The target was orotate phosphoribosyltransferase.

Target sequence: MVEMGALKFGRFRLKSGKISNYYVDVKTALTRPEFLEEVARRFSELPLEYDRVAGLELGGVPLAVAVGLKKALPYVIIRKEEKSYGTGGRFVGEIPRGEVILIVEDVITTGGTTLSGIKAVREAGGVVKDVAVVVDREEGGREAIERDGATVHSLLTAADLLKVKREEGEN

Starting minibinder sequence: NNSSSKVFFARLLFYRQEVEEEIKEAAKKGEEGKKIVKEKADELVEAYEALSEEEKERNREILRRFIKSIFREAENQ

Modelled complex:
């Protein structure tokens, strides 16, 4: 039985929703102050230049706040959808023309949401050079974002998480 | 090194979710969660001990906070 043999040798096929569920629940982990502060520390230590931190609704919002507080920089929220009425558009906060904006995300999958946010920031006159993400799921998002001209900096990848879960299964 | 640092950080990411899930499963079997809390804490400490001395210094306070959080929740059980 090949699948049983692979498990005995510590290989784990990333076919199950179990592993995927662990990756996806970064948002819940960020509700704990010790983890959120640690992520903010790691993002802040990246050797990047920026004037403001932007977080995409919803998972990026706590990250933008935490990094902004740690760096003493302003933050901005990028709404998922542009509002059609009122004074709001795509943002809560400001995108001053010419400012360098670090975009922060909890998870990147295909990159569509992030690319939409990058476009919105640039249309407002902001400059996006970098995106920091807790988990890159390795589903094409990094490549799409980098083709668009920004660099992705991830703390973990899907491969990193698989390696850790594989080692747990062996113990 | 970079691999050990990623392992430690991944353990930080997963620990609460895993503790909660395993305690929930243990409760379905009538089992206590205290052993699970200790096992998860030991896994985190083990990952920490594999770090370089420079990385241990950088992560000592966060380890303390995570361990305290885990045991604080166990006492509320």
């Amino acid at each position: 039985m090949v699948e049983m043999g692979a498990l005995k040798f510590g290989r784990f096929r990333l076919k199950s929703g179990k592993i995927s569920n662990y990756y996806v629940d970064v948002k819940t982990a960020l509700t704990r102050p010790e983890f959120l502060e640690e992520v903010a520390r790691r993002f802040s230590e990246l050797p990047l230049e920026y004037d403001r931190v932007a977080g995409l609704e919803l998972g990026g919002v706590p990250l933008a706040v935490a990094v902004g507080l740690k760096k003493a920089l302003p933050y901005v929220i990028i709404r998922k959808e542009e509002k059609s009425y009122g004074t709001g558009g795509r943002f809560v906060g400001e995108i001053p023309r010419g400012e360098v904006i670090l975009i922060v995300e909890d998870v990147i999958t295909t990159g569509g949401t992030t690319l939409s946010g990058i476009k919105a920031v640039r249309e407002a006159g902001g400059v996006v050079k970098d995106v920091a993400v807790v988990v890159d799921r390795e589903e094409g998002g990094r490549e799409a974002i980098e083709r668009d001209g920004a660099t992705v900096h991830s703390l973990l990848t899907a491969a990193d998480l698989l390696k850790v879960k594989r080692e747990e299964g062996e113990n | 090194n970079n691999s050990s640092s990623k392992v430690f950080f991944a353990r930080l990411l997963f620990y609460r979710q895993e503790v909660e899930e395993e305690i929930k499963e243990a409760a379905k079997k009538g089992e206590e969660g205290k052993k699970i809390v200790k096992e998860k804490a030991d896994e985190l400490v083990e990952a920490y001990e594999a770090l370089s001395e420079e990385e241990k210094e950088r992560n000592r306070e966060i380890l303390r906070r995570f361990i305290k959080s885990i045991f604080r929740e166990a006492e509320n059980q």

Every structure and outcome described here was computed, with a prediction rather than an assay deciding how each candidate was judged.

The first candidate carried two substitutions in the binder's first helix, tryptophan in place of Leu13 and histidine in place of Tyr15. Leu13 had rested against the target's Val26 and Phe35, while Tyr15 had made no consistent contact. The candidate underperformed the starting design by a wide margin in silico and could not be placed reliably on the target. The bulky indole may have overfilled a site suited to leucine, although the histidine could also have contributed.

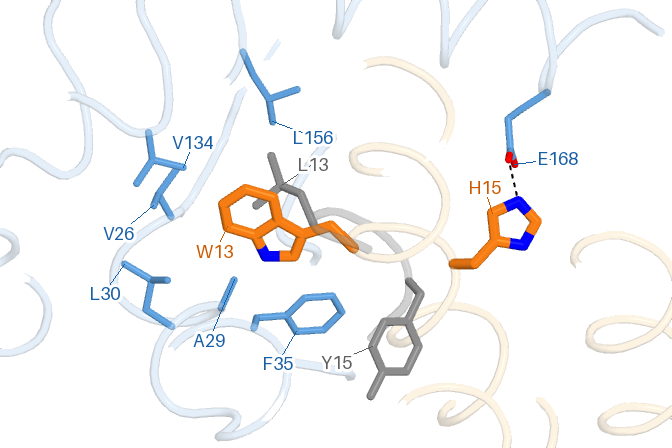
Tryptophan in place of Leu13 and histidine in place of Tyr15, with the target's Val26, Phe35 and Leu156 among the residues drawn (old side chains gray, new ones orange, target residues blue). Throughout, dashed lines are the polar contacts of just the one model drawn; only those that persist from model to model count as bonds in the text.

The second candidate had glycine in place of Ala10, a first-helix residue whose methyl group lay against the target's Leu156 and Val164. It underperformed in silico, leaving the starting design as the incumbent. No dependable binding mode was predicted. Glycine removes the nonpolar contact and also makes a helix more flexible, and either effect could explain the loss.

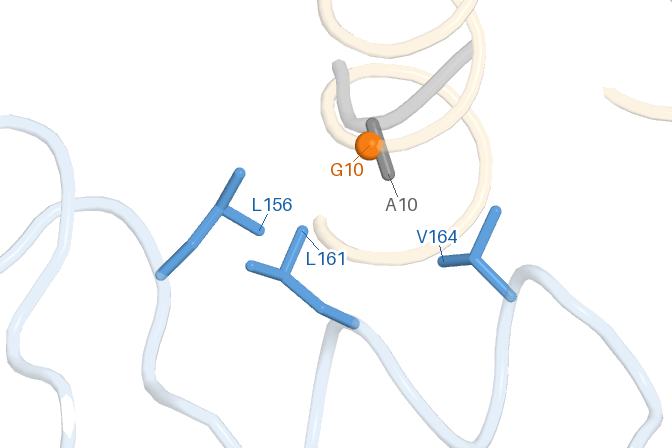
Glycine in place of Ala10, shown with the target's Leu156, Leu161 and Val164.

Next came leucine in place of both Phe9 and Phe14 on the same helix. Phe9 had touched the target's Phe35, Glu38, Val39, Arg42, Val134, Leu155 and Leu156, and Phe14 had met its Tyr22, Leu161 and Lys165. In silico the pair outperformed the starting design, and this candidate became the incumbent. Leu9 kept the contacts with Phe35, Arg42, Leu155 and Leu156, while Leu14 lay against Val24 and Leu161. The target's Arg42 now formed hydrogen bonds with the binder's Ser5 instead of its Asn59, and the binder's Arg65 and Phe66 lost some packing. The smaller, still hydrophobic side chains perhaps let the helix settle more comfortably, but neither substitution could be credited separately.

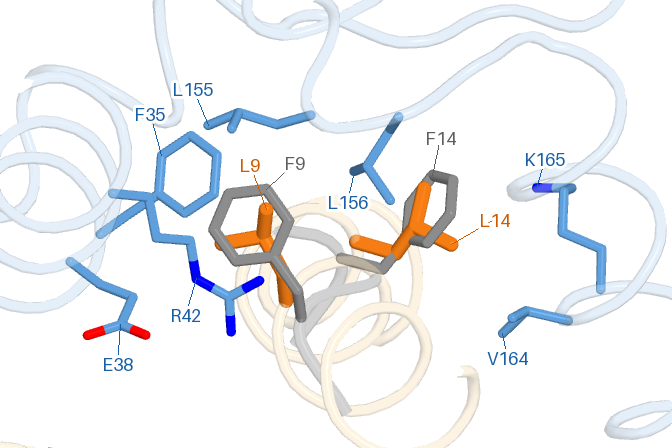
Leucine in place of Phe9 and Phe14, with target residues including Phe35, Arg42, Leu156 and Lys165.

The fourth candidate added threonine in place of Tyr15, the first-helix residue that had no consistent partner on the target. It outperformed the incumbent in silico and replaced it, so subsequent candidates were built on Leu9, Leu14 and Thr15. The threonine made no lasting target contact either, but the binder's Arg65 regained its packing against the target's Glu34 and formed a salt bridge with it. Any benefit was probably indirect, perhaps through the arrangement of the binder's helices, since the contacts at position 15 did not explain it.

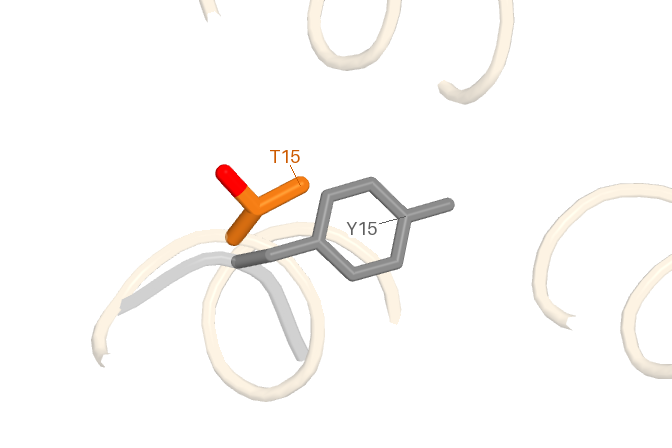
Threonine in place of Tyr15, with no target residue near enough to be drawn.

Another candidate had serine in place of Arg65, on the binder's third helix. The arginine had lain along the target's Glu34 and formed salt bridges with both Glu34 and Glu37. The result was severe underperformance in silico. Ser65 made no persistent contact, and the binder's Glu55 lost its salt bridge to the target's Arg41, although the binder's Arg16 gained one to Glu34. A short, neutral side chain presumably could neither reach the two carboxylates nor offset their charge.

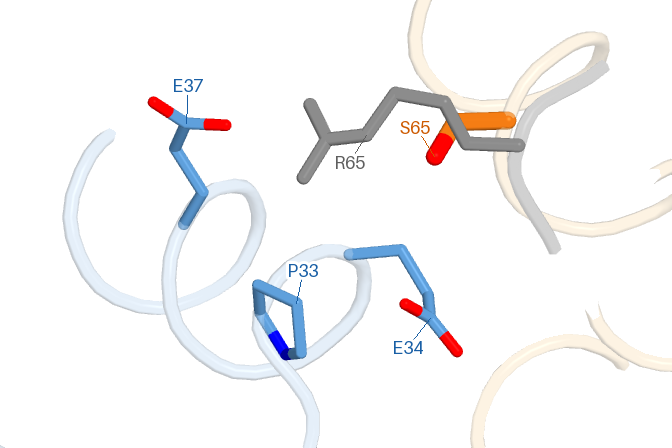
Serine in place of Arg65, beside the target's Pro33, Glu34 and Glu37.

The sixth candidate combined histidine in place of Arg11, on the first helix, with glycine in place of Glu43, on the second. Arg11 had touched the target's Val164 and paired with its Glu168, and Glu43 had sat against that same glutamate despite their like charges. This combination fell far below the incumbent in silico, with no reliable placement on the target. Histidine is shorter than arginine and mostly uncharged, so the salt bridge was probably lost, while glycine may have destabilized the second helix. The two effects could not be separated.

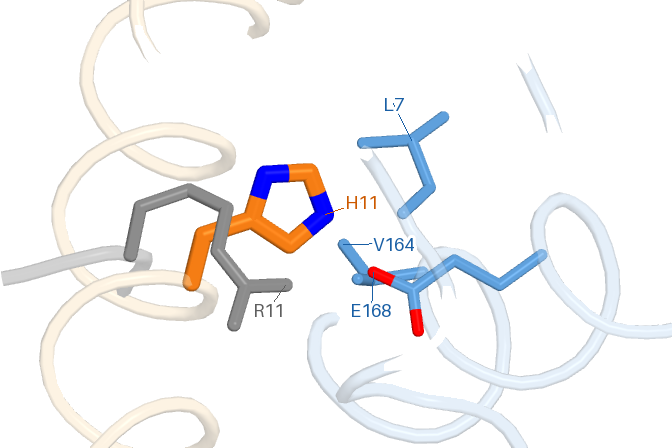
Histidine in place of Arg11, shown with the target's Leu7, Val164 and Glu168.

Valine in place of Ile62 shortened a third-helix side chain that had packed against the target's Glu34 and Glu38. In silico, the candidate underperformed heavily. Val62 still touched Glu34 but no longer reached Glu38, and the bridge from the binder's Glu55 to the target's Arg41 disappeared. Isoleucine's extra carbon seemed to be needed to span the aliphatic portions of both glutamates, a reminder that charged residues also offer surfaces for packing.

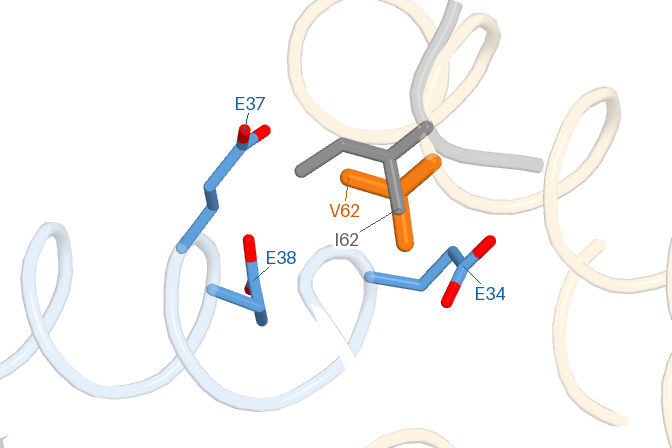
Valine in place of Ile62, near the target's Glu34, Glu37 and Glu38.

The eighth candidate carried methionine in place of Gln17, whose amide reached from the first helix to hydrogen-bond with the target backbone at Tyr23 and Asp25. It underperformed the incumbent in silico. Met17 lay against the target's Asp25 and Ala29 without those hydrogen bonds, and the binder's Leu14 lost contact with the target's Val24. Exposed backbone groups in a loop need polar partners, and nonpolar packing was apparently a poor exchange.

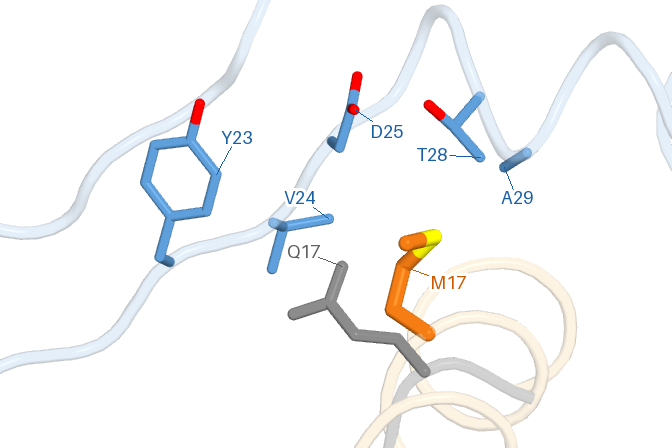
Methionine in place of Gln17, with target residues including Tyr23, Asp25 and Ala29.

A further candidate had valine in place of Arg65, the third-helix partner of the target's Glu34 and Glu37. Here too the design underperformed markedly in silico. Val65 found no stable contact, and the binder's Ile62 lost its packing on the target's Glu38. The binder's Arg16 again paired with Glu34 without rescuing the result. Since a small polar residue and a small hydrophobic one both fared badly, the position probably depended on arginine's length, its positive charge or both.

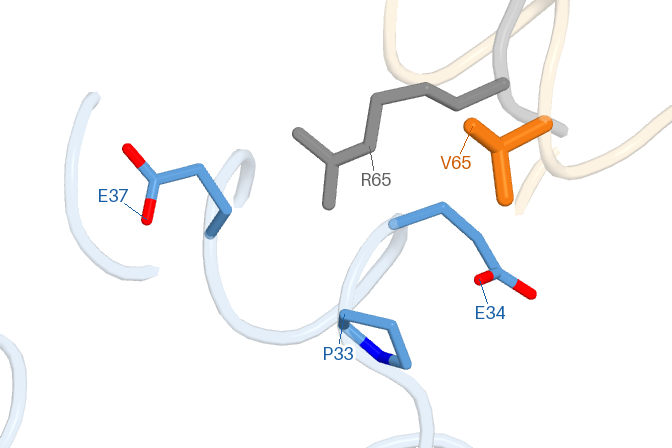
Valine in place of Arg65, beside the target's Pro33, Glu34 and Glu37.

The tenth candidate paired glutamate in place of Leu14 with lysine in place of Arg16, both on the first helix. In the incumbent, Leu14 was in contact with the target's Val24, Leu161 and Lys165, and Arg16 lay against the target's similarly charged Arg32. A large underperformance followed in silico, and the prediction gave no trustworthy complex. Pressing a carboxylate against valine and leucine was the likelier cause, because lysine preserved the charge at position 16, but neither substitution was tested alone.

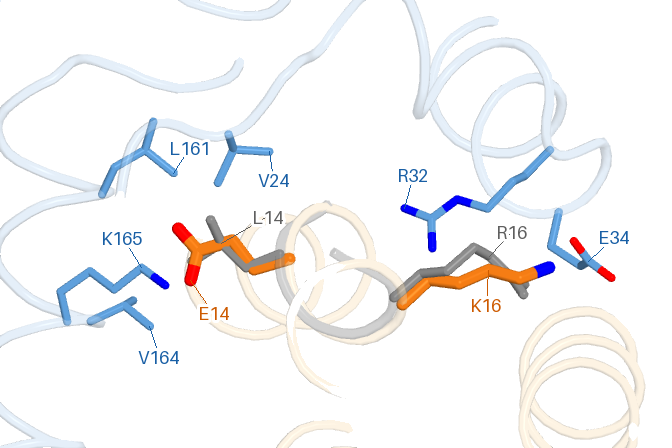
Glutamate in place of Leu14 and lysine in place of Arg16, with target residues including Val24, Arg32 and Leu161.

Arginine in place of Lys6 altered a residue early in the first helix that had formed a salt bridge with the target's Asp160. The candidate roughly matched the incumbent in silico and was not carried forward. Arg6 made the same bridge, which suggested that either long, positive side chain could serve. The pairing of the binder's Arg16 with the target's Glu34 also reappeared, with no evident benefit.

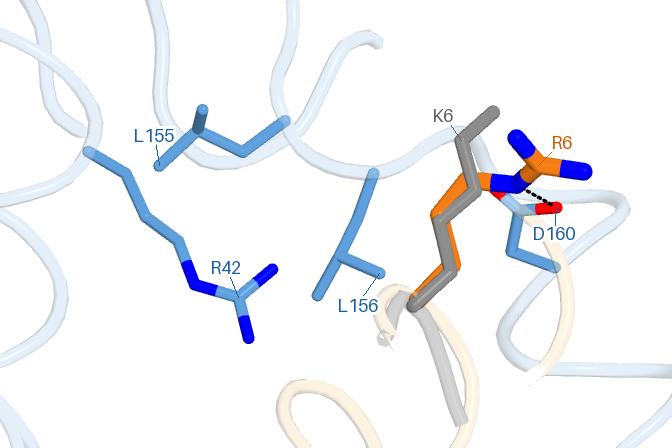
Arginine in place of Lys6, shown with the target's Arg42, Leu155, Leu156 and Asp160.

The twelfth candidate had alanine in place of Lys6 and serine in place of Leu9. The lysine had paired with the target's Asp160, and the leucine had nestled among its Phe35, Arg42, Leu155 and Leu156. Together the substitutions underperformed badly in silico, and no convincing binding mode emerged. Alanine could not form the salt bridge, and serine would have left a largely hydrophobic site unfilled, though the share of each in the loss was unknown.

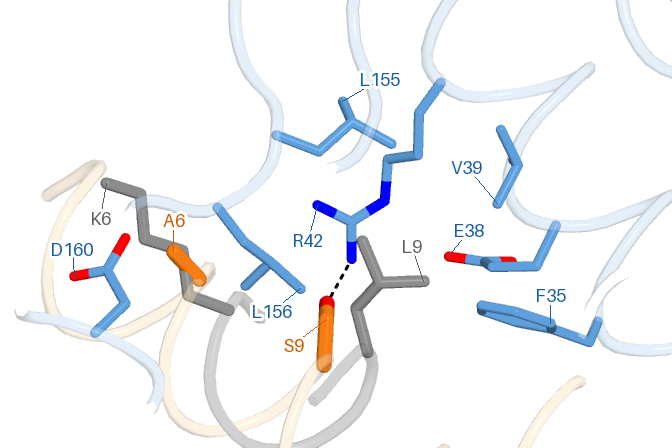
Alanine in place of Lys6 and serine in place of Leu9, with target residues including Phe35, Leu155, Leu156 and Asp160.

Methionine in place of Phe8 changed a first-helix residue that had only grazed the target's Arg42. The candidate underperformed the incumbent greatly in silico, and its position on the target was left uncertain. So slight a contact did not account for the loss. The ring may instead have supported the binder's own fold.

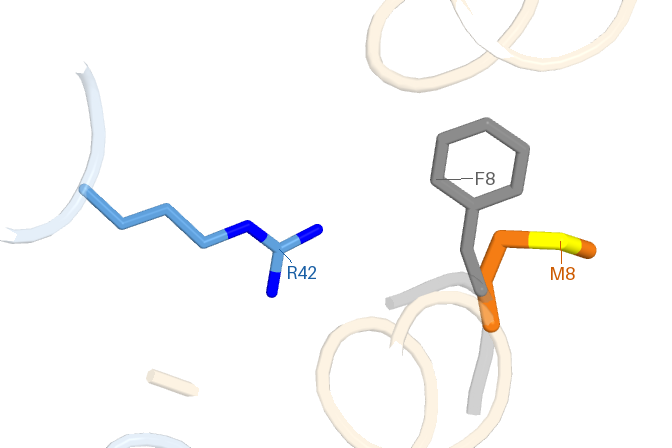
Methionine in place of Phe8, next to the target's Arg42.

Another candidate introduced tyrosine in place of both Leu14, on the first helix, and Phe66, on the third. Leu14 had touched the target's Val24, Leu161 and Lys165, and Phe66 its Glu34. In silico this design was about level with the incumbent, which was retained. Tyr14 kept the leucine's partners, added the target's Val164 and hydrogen-bonded to the backbone of Leu161, while Tyr66 stayed against Glu34. Meanwhile the binder's Arg11 lost its packing on Val164, and its Glu43 that on the target's Glu168. Gains and losses may have cancelled, and position 14 appeared to have room for an aromatic ring.

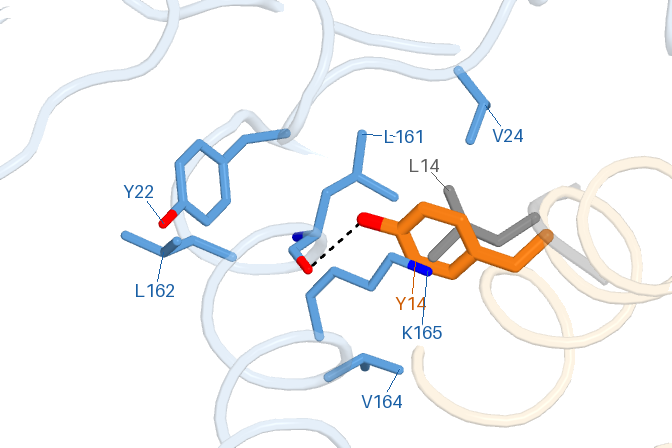
Tyrosine in place of Leu14, with target residues including Val24, Leu161, Val164 and Lys165.

The fifteenth candidate carried arginine in place of Asn59, a third-helix residue that only brushed the target's Glu38 and Arg41 in the incumbent. It underperformed sharply in silico, yielding no reliable complex. A long, positive side chain might have been crowded or repelled near the target's Arg41 and Arg42, but without a dependable structure this remained conjecture.

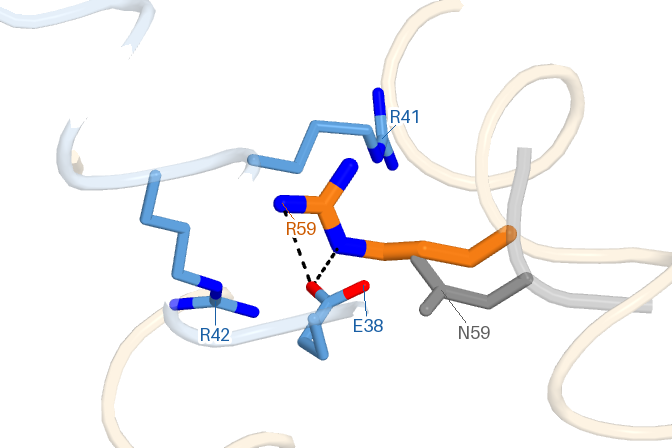
Arginine in place of Asn59, near the target's Glu38, Arg41 and Arg42.

The best design overall was therefore the fourth candidate, with leucine in place of Phe9 and Phe14 and threonine in place of Tyr15. It far outperformed the starting design in silico, and its interface was predicted with confidence.

Its sequence was: NNSSSKVFLARLLLTRQEVEEEIKEAAKKGEEGKKIVKEKADELVEAYEALSEEEKERNREILRRFIKSIFREAENQ

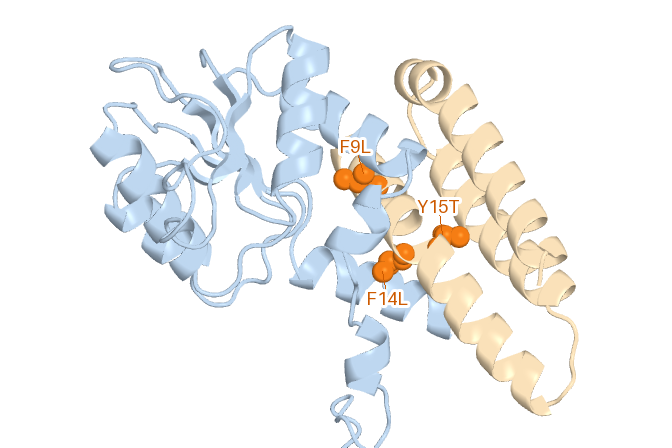
The whole final complex, with the target in pale blue, the binder in pale orange and the side chains that differed from the start as orange spheres.

Taken together, the predictions favored a binder whose first helix presented a hydrophobic face to the target's Val24, Val26, Phe35, Leu155, Leu156, Leu161 and Val164. That face used leucine at binder positions 9, 13 and 14 and alanine at 10, with tyrosine apparently tolerated at 14. Around it, the preferred designs had lysine or arginine at 6 for the target's Asp160, arginine at 11 for its Glu168, and glutamine at 17 for the backbone of its Tyr23 and Asp25. On the third helix, they had isoleucine at 62 across the target's Glu34 and Glu38, and arginine at 65 to bridge its Glu34 and Glu37.

The predictions disfavored glycine at binder position 10, methionine at 17, shorter side chains at 62 and 65, and arginine at 59. Tryptophan at 13, histidine at 11 and polar or charged residues at 9 and 14 also looked unfavorable, although each was seen only alongside another substitution. Positions with little or no target contact mattered as well, since the predictions preferred phenylalanine to methionine at 8 and threonine to tyrosine at 15.